Side-chain swaps in an antibody Fv modeled against a DUF433 protein

The target is a bacterial DUF433 domain-containing protein.

Target sequence: MSISIVAEPAPLTVDADGVIRVGGTRVTLDTIVAAFLDGATAEEIAQQYPSLDLADIYAAISYYLRHRPEVEAYLQQRRRLAEEVRRENERRFAPHGVRARLLARRQRRG

Starting Fv, with VH and VL each numbered sequentially: VH: EVQLVESGGGLVQPGGSLRLSCAASGFDFSLYTISWVRQAPGKGLEWVASIAPANGNTDYADSVKGRFTISADTSKNTAYLQMNSLRAEDTAVYYCARSLPEVYLLTLWGQGTLVTVSS VL: DIQMTQSPSSLSASVGDRVTITCRASQDIDNFLAWYQQKPGKAPKLLIYSAKNLESGVPSRFSGSGSGTDFTLTISSLQPEDFATYYCQQLESSPYTFGQGTKVEIK

The two are predicted to dock like this:
Amino acid sequence: MSISIVAEPAPLTVDADGVIRVGGTRVTLDTIVAAFLDGATAEEIAQQYPSLDLADIYAAISYYLRHRPEVEAYLQQRRRLAEEVRRENERRFAPHGVRARLLARRQRRG
Amino acid sequence: EVQLVESGGGLVQPGGSLRLSCAASGFDFSLYTISWVRQAPGKGLEWVASIAPANGNTDYADSVKGRFTISADTSKNTAYLQMNSLRAEDTAVYYCARSLPEVYLLTLWGQGTLVTVSS
Amino acid sequence: DIQMTQSPSSLSASVGDRVTITCRASQDIDNFLAWYQQKPGKAPKLLIYSAKNLESGVPSRFSGSGSGTDFTLTISSLQPEDFATYYCQQLESSPYTFGQGTKVEIK
Repeated sequence: MSISIVAEPAPLTVDADGVIRVGGTRVTLDTIVAAFLDGATAEEIAQQYPSLDLADIYAAISYYLRHRPEVEAYLQQRRRLAEEVRRENERRFAPHGVRARLLARRQRRG
Repeated sequence: EVQLVESGGGLVQPGGSLRLSCAASGFDFSLYTISWVRQAPGKGLEWVASIAPANGNTDYADSVKGRFTISADTSKNTAYLQMNSLRAEDTAVYYCARSLPEVYLLTLWGQGTLVTVSS
Repeated sequence: DIQMTQSPSSLSASVGDRVTITCRASQDIDNFLAWYQQKPGKAPKLLIYSAKNLESGVPSRFSGSGSGTDFTLTISSLQPEDFATYYCQQLESSPYTFGQGTKVEIK
């Protein structure tokens, strides 16, 4: 008996806004990579996101590990958009509590 | 093996047209943005155009806007650059390269194809 | 458009030298900057992304620094294979412009 090695496409799709989603779900590549870097196992991630297939979680992590510059640059640009929203909110709310809200956002992101 | 291969370069007279191809193998290019970057002989790198097949977005450098058209055929895993109204300053090696969408960090490059626009 | 100005445009150096190349952006680009190496007749190769992160397989003698508008690529001990042209590229906003290049030649 021999094993036939077949290339399988990464379970990643790009939506109309340029956001990479995993396994045909609305869960983003950002979410999977962030959880992985925080030390979560693929099994723990599957428990948090029941819509995801465990194999798709492992494949997303594998894609990240094999394509780190591309994915890190992608995640950085997504963080750039979030930072622009933060700066706009900062201008709108400068005399009131904006620093505290921004610090809370940074803690959740990182 | 993961690669991009350009083809279609050659000698063409000013005002002429040429179509370049960028064939992707080893990956589904619909996940990526495909960019054309050119380099005139002895000169630096200049971004020319990009396409994201997944959402249909295209973008062009001002120097080629209205003359060049980037397109993709996902069934052939191939991007194209249609170059019309060619000028001498379009003479360059044309590279295709890939990035994730909206990023333009070019981690995979083809080897380039030479376009010479000369009388 | 964001202009990227590299300095110097060329330099001559010996194996073992420390080489420093600078790149200045016409406006703040945070750390959205990449460095590429190109040898004659070859496509560019990514060296550094996000201003200071080495691409996989890039020797540790390469390093990047800077943020905002002023960035530096350093080769701590130049090797024979490092004689090439180096380009920076800003990745803050379209068009994602390159610097004009810095040619590093053998002295």

All structures and binding effects described here are computed estimates, and none has been tested by experiment.

(1) VH R98Y/VL L91I is predicted to bind more weakly than the starting design, the first incumbent. An aromatic ring replaces a positive charge in CDR-H3, and a CDR-L3 leucine becomes its β-branched isomer. Neither design can be placed reliably on the target, so contacts offer no explanation.

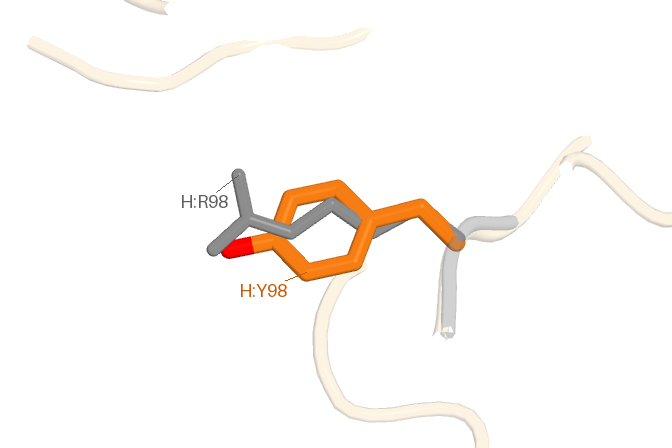
VH R98Y, with the old binder laid onto the new pose, the old side chain gray and the new one orange; target residues, blue in close-ups, are here too distant to draw. The close-ups each come from a single predicted structure, whose polar contacts are dashed; the text counts only contacts that most of the models share.

(2) VH N55S/L105D is a poorer predicted binder than the incumbent. It shortens a polar side chain in CDR-H2 and exchanges a hydrophobic one for a carboxylate in CDR-H3. Burying that charge could be costly, but its surroundings are too uncertain to judge.

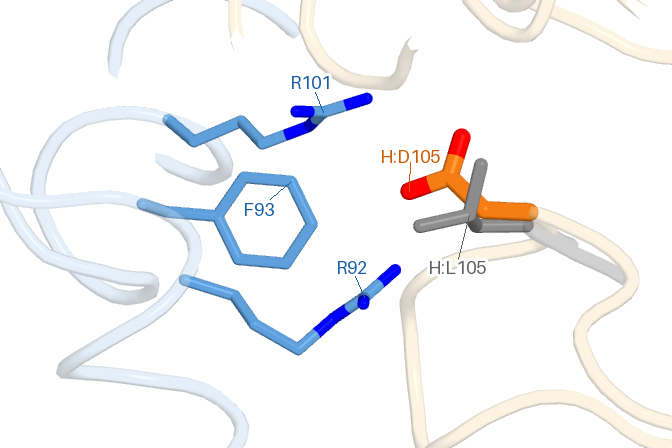
VH L105D with target R92, F93 and R101, the old binder laid onto the new pose.

(3) With VH Y32D/N55S, the Fv is predicted to bind more weakly. The same CDR-H2 serine now accompanies a small acid in place of a CDR-H1 ring. No dependable binding mode emerges, and the effects of the two swaps cannot be separated.

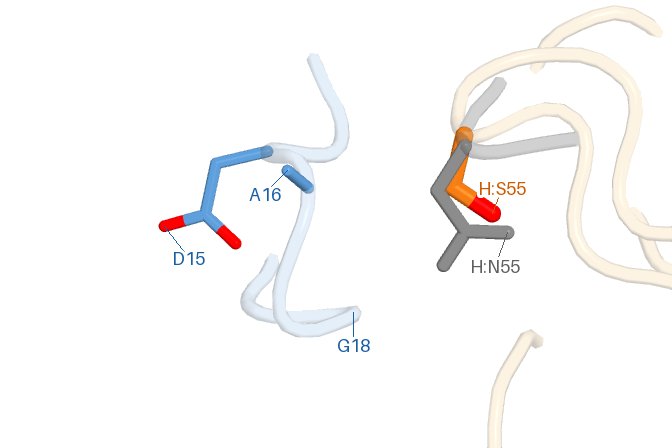
VH N55S with target D15, A16 and G18.

(4) VH N55H/VL D30Y yields a poorer predicted binder. Both swaps introduce rings, in CDR-H2 and CDR-L1 respectively, and the second removes a negative charge. Rings offer more surface for packing, yet the position of the Fv remains unresolved.

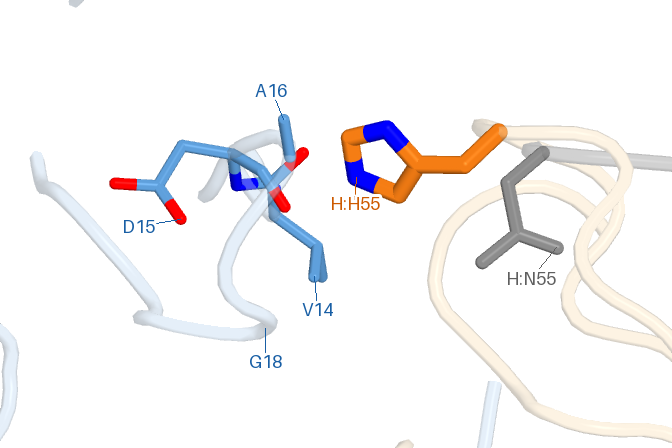
VH N55H with target V14, D15, A16 and G18.

(5) The VL D30R/S50A mutant is predicted to bind more weakly than the incumbent. It reverses a charge in CDR-L1 and deletes a hydroxyl in CDR-L2. The modeled complex is too tentative to assign a partner to either residue.

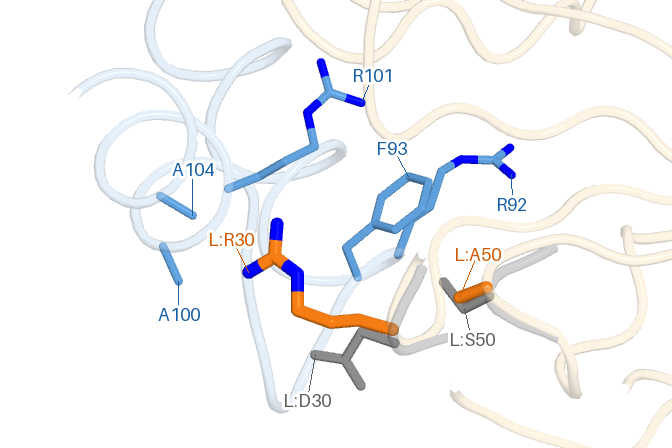
VL D30R/S50A with target R92, F93, A100, R101 and A104, the old binder laid onto the new pose.

(6) VL F32S, made alone, gives a poorer predicted binder. This CDR-L1 position appears to prefer phenylalanine to a small polar side chain, although neither model establishes what it touches.

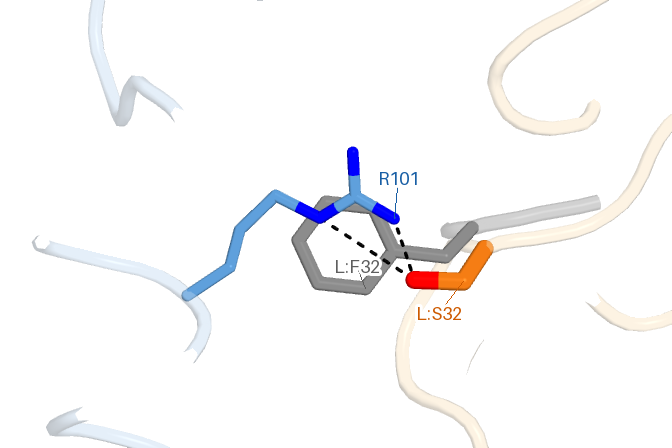
VL F32S with target R101, the old binder laid onto the new pose.

(7) VH Y32F/L105F is predicted to bind more weakly. The CDR-H1 ring loses its hydroxyl, and with it the side chain's hydrogen-bonding group, while the CDR-H3 residue stays hydrophobic but grows. Without a trustworthy pose, the cause remains open.

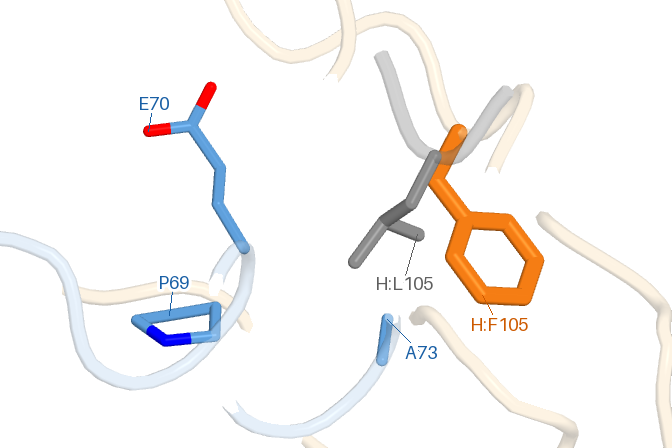
VH L105F with target P69, E70 and A73.

(8) Combining swaps as VH Y32I/VL Y49F produces a poorer predicted binder. The CDR-H1 tyrosine becomes aliphatic, and a VL framework tyrosine keeps its ring without the hydroxyl. Placement on the target is again uncertain, and the starting design remains the incumbent.

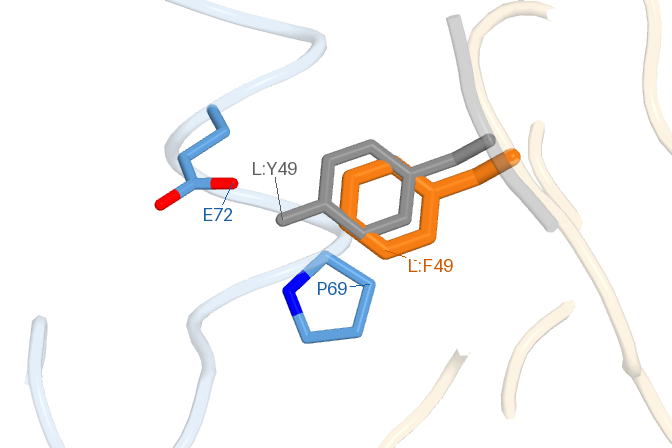
VL Y49F with target P69 and E72.

(9) VH S30N is predicted to bind far more tightly and becomes the incumbent. With an amide replacing a hydroxyl in CDR-H1, the Fv now adopts a well-defined pose. VH N30 itself only grazes V14 on a target strand, which does not explain so large a gain. An indirect effect on the shape of the loop is possible, but this is conjecture.

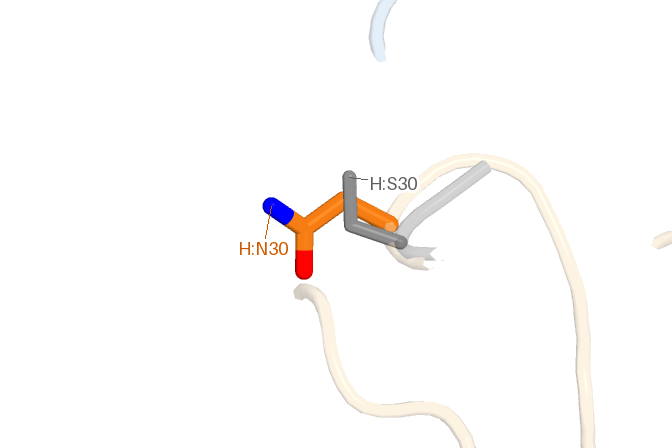
VH S30N, with no target residue near enough to draw.

(10) Adding VL E92M/Y96W makes a better predicted binder, and both CDR-L3 swaps are carried forward. VL E92 forms a salt bridge with the helical target residue R80, lies against it and hydrogen-bonds to it through the backbone. VL M92 gives up the salt bridge but preserves the packing and the backbone bond. The charge pair thus seems dispensable, perhaps because methionine suits the aliphatic stem of arginine and is easier to desolvate than glutamate. Neither tyrosine nor tryptophan at VL 96 touches the target consistently, and the gain cannot be assigned to either swap alone.

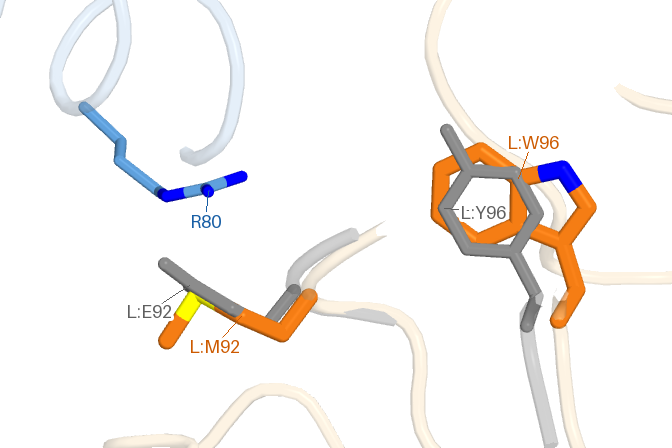
VL E92M/Y96W with target R80.

(11) VL Y49F/S50E is predicted to bind far more weakly than the new incumbent. Before the swaps, framework VL Y49 rests against target P69 and E72 and hydrogen-bonds to E72, while VL S50 in CDR-L2 hydrogen-bonds to target Q76. Afterward, the pose is no longer well defined. Phenylalanine cannot supply the tyrosine's bond, and the new glutamate may be repelled by target E72, so either swap could contribute.

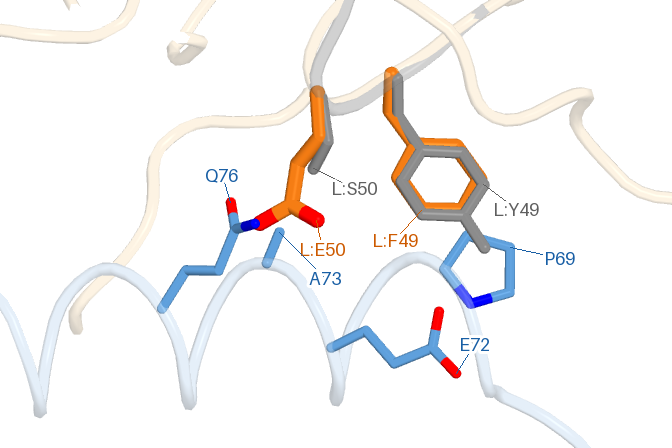
VL Y49F/S50E laid onto the incumbent's pose, with target P69, E72, A73 and Q76.

(12) VL N53I on its own is a much poorer predicted binder. The CDR-L2 asparagine has no persistent contact with the target, yet replacing it with a branched hydrophobic residue leaves the Fv without a reliable placement. The contacts do not account for this loss.

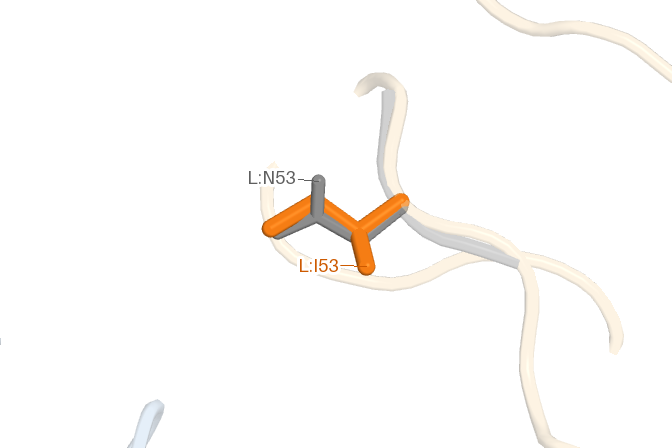
VL N53I laid onto the incumbent's pose, with no target residue near enough to draw.

(13) The VH N57G/VL S50R mutant is predicted to bind much more weakly. In the incumbent, VH N57 of CDR-H2 only brushes target A16, and VL S50 bonds to target Q76; the mutant's contacts cannot be determined. Glycine may loosen CDR-H2, and arginine may crowd the target helix. Since both glutamate and arginine at VL 50 accompany large losses, size may matter more there than charge, though neither is tested alone.

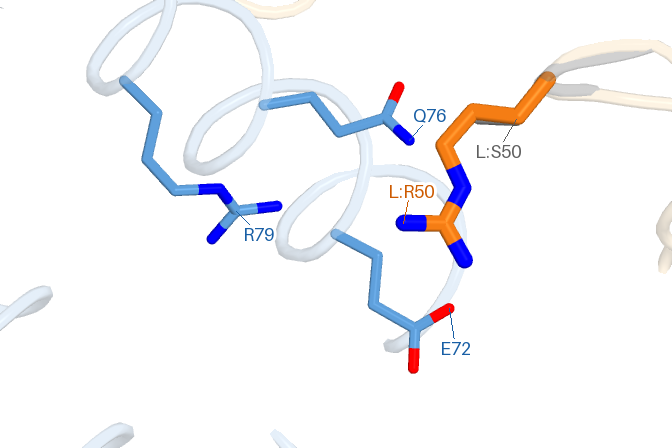
VL S50R laid onto the incumbent's pose, with target E72, Q76 and R79.

(14) VH R98Q/L100Y gives a far poorer predicted binder. In the incumbent's CDR-H3, VH R98 forms a salt bridge with target E70, and VH L100 nestles among target I20, E70, V71 and Y74, where a strand meets a helix. Glutamine lacks the charge for that bridge, and tyrosine may be too bulky for the largely hydrophobic site. Both explanations are inferences, as the mutant has no settled pose.

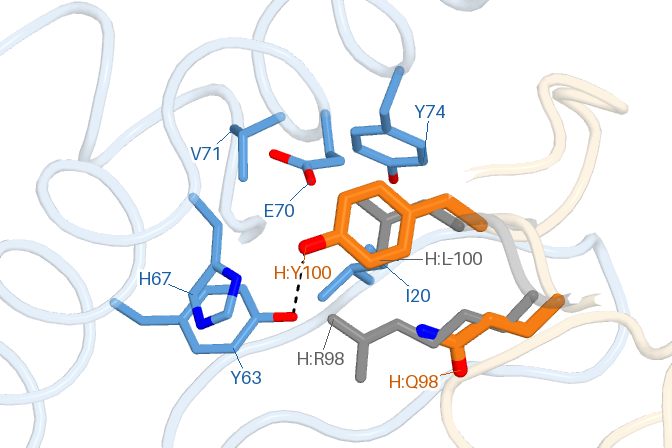
VH R98Q/L100Y with target I20, Y63, H67, E70, V71 and Y74.

(15) With VH L100I/VL F32L, the Fv is predicted to bind far more weakly. These swaps alter the same CDR-H3 leucine and remove the CDR-L1 ring that lies across target Q76, Q77 and R80. Both replacements are hydrophobic, yet the binding mode becomes uncertain. This suggests that shape matters at one or both positions, in keeping with the losses in mutants 6 and 14.

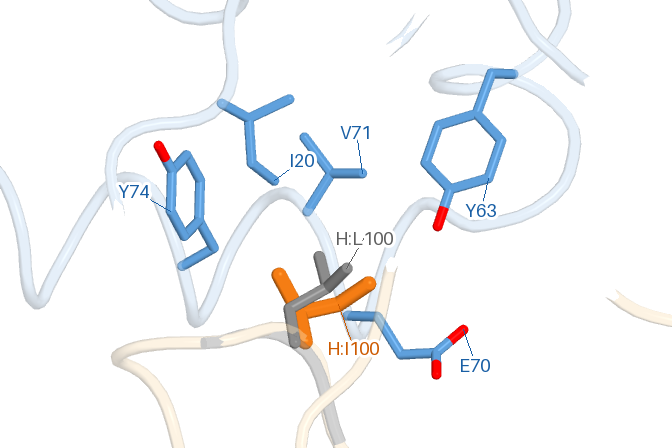
VH L100I laid onto the incumbent's pose, with target I20, Y63, E70, V71 and Y74.

(16) VH Y104G/VL N53I is predicted to bind more tightly, and both swaps are kept. VH 104 in CDR-H3 makes no lasting target contact as tyrosine or glycine, and VL I53 gains only a glancing one with target E72. Elsewhere, VH N57 acquires a hydrogen bond to the backbone of target A16, and VL M92 a backbone hydrogen bond to target Q77. Target Q77 in turn loses its backbone bond with VL L91 and its packing with VH V103 and VL F32. This mutant differs from mutant 12 only by VH Y104G, so the glycine is strongly favorable when VL I53 is present, perhaps by letting the loops resettle. Whether the isoleucine adds anything is unknown.

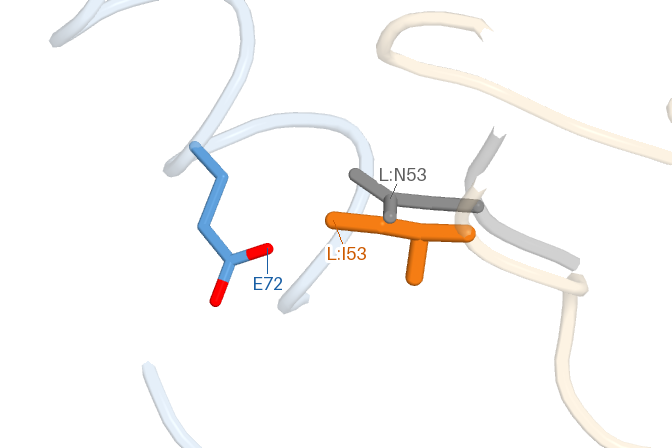
VL N53I with target E72.

Mutant 16 is the best design overall. It carries VH S30N/Y104G and VL N53I/E92M/Y96W, has a confidently modeled interface, and is predicted to bind far more tightly than the starting Fv.

Final sequence: VH: EVQLVESGGGLVQPGGSLRLSCAASGFDFNLYTISWVRQAPGKGLEWVASIAPANGNTDYADSVKGRFTISADTSKNTAYLQMNSLRAEDTAVYYCARSLPEVGLLTLWGQGTLVTVSS VL: DIQMTQSPSSLSASVGDRVTITCRASQDIDNFLAWYQQKPGKAPKLLIYSAKILESGVPSRFSGSGSGTDFTLTISSLQPEDFATYYCQQLMSSPWTFGQGTKVEIK

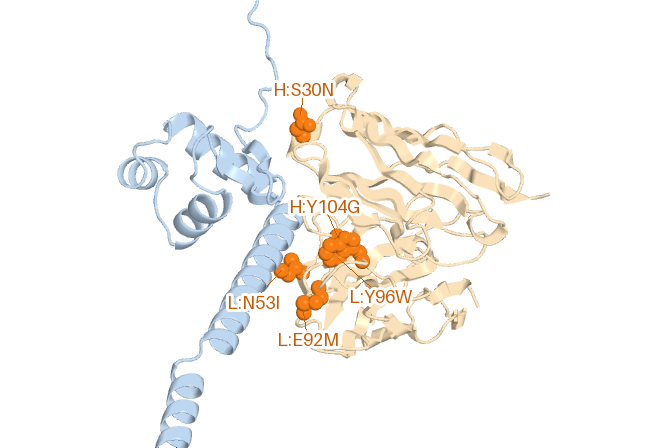
The whole final complex, with the target pale blue, the binder pale orange and the side chains that differ from the start as orange spheres.

The predictions favor a binder that covers the target's strands and adjoining helix with closely fitted nonpolar side chains. Leucine at VH 100 spans the two elements. On the strand side, VH L31 meets target L12 and I20 as well as helical Y63, while VH A54 and P101 cover target V14. Along the helix, VH V103 and L105 together cover target P69, A73 and Y74, the ring of VL F32 lies on target Q76 and R80, and VL M92 packs against R80 without needing a charge.

Around this core, the models favor matched polar groups. Target E70 takes a positive charge from VH R98 and a hydrogen bond from VH T107. Tyrosines at VH 32 and VL 49 bond to target Y63 and E72 respectively, the small polar VL N31 and S50 to target Q76, and VH N55 and N57 to the target backbone around A16. Asparagine at VH 30 and, alongside VL I53, glycine at VH 104 are favored despite making little or no contact.

The predictions argue against serine at VL 32, and against isoleucine at VL 53 while VH Y104 remains. With less certainty, because the evidence comes from paired swaps, they also disfavor reshaping VH L100, neutralizing VH R98, removing either tyrosine's hydroxyl at VH 32 or VL 49, and placing a long charged side chain at VL 50.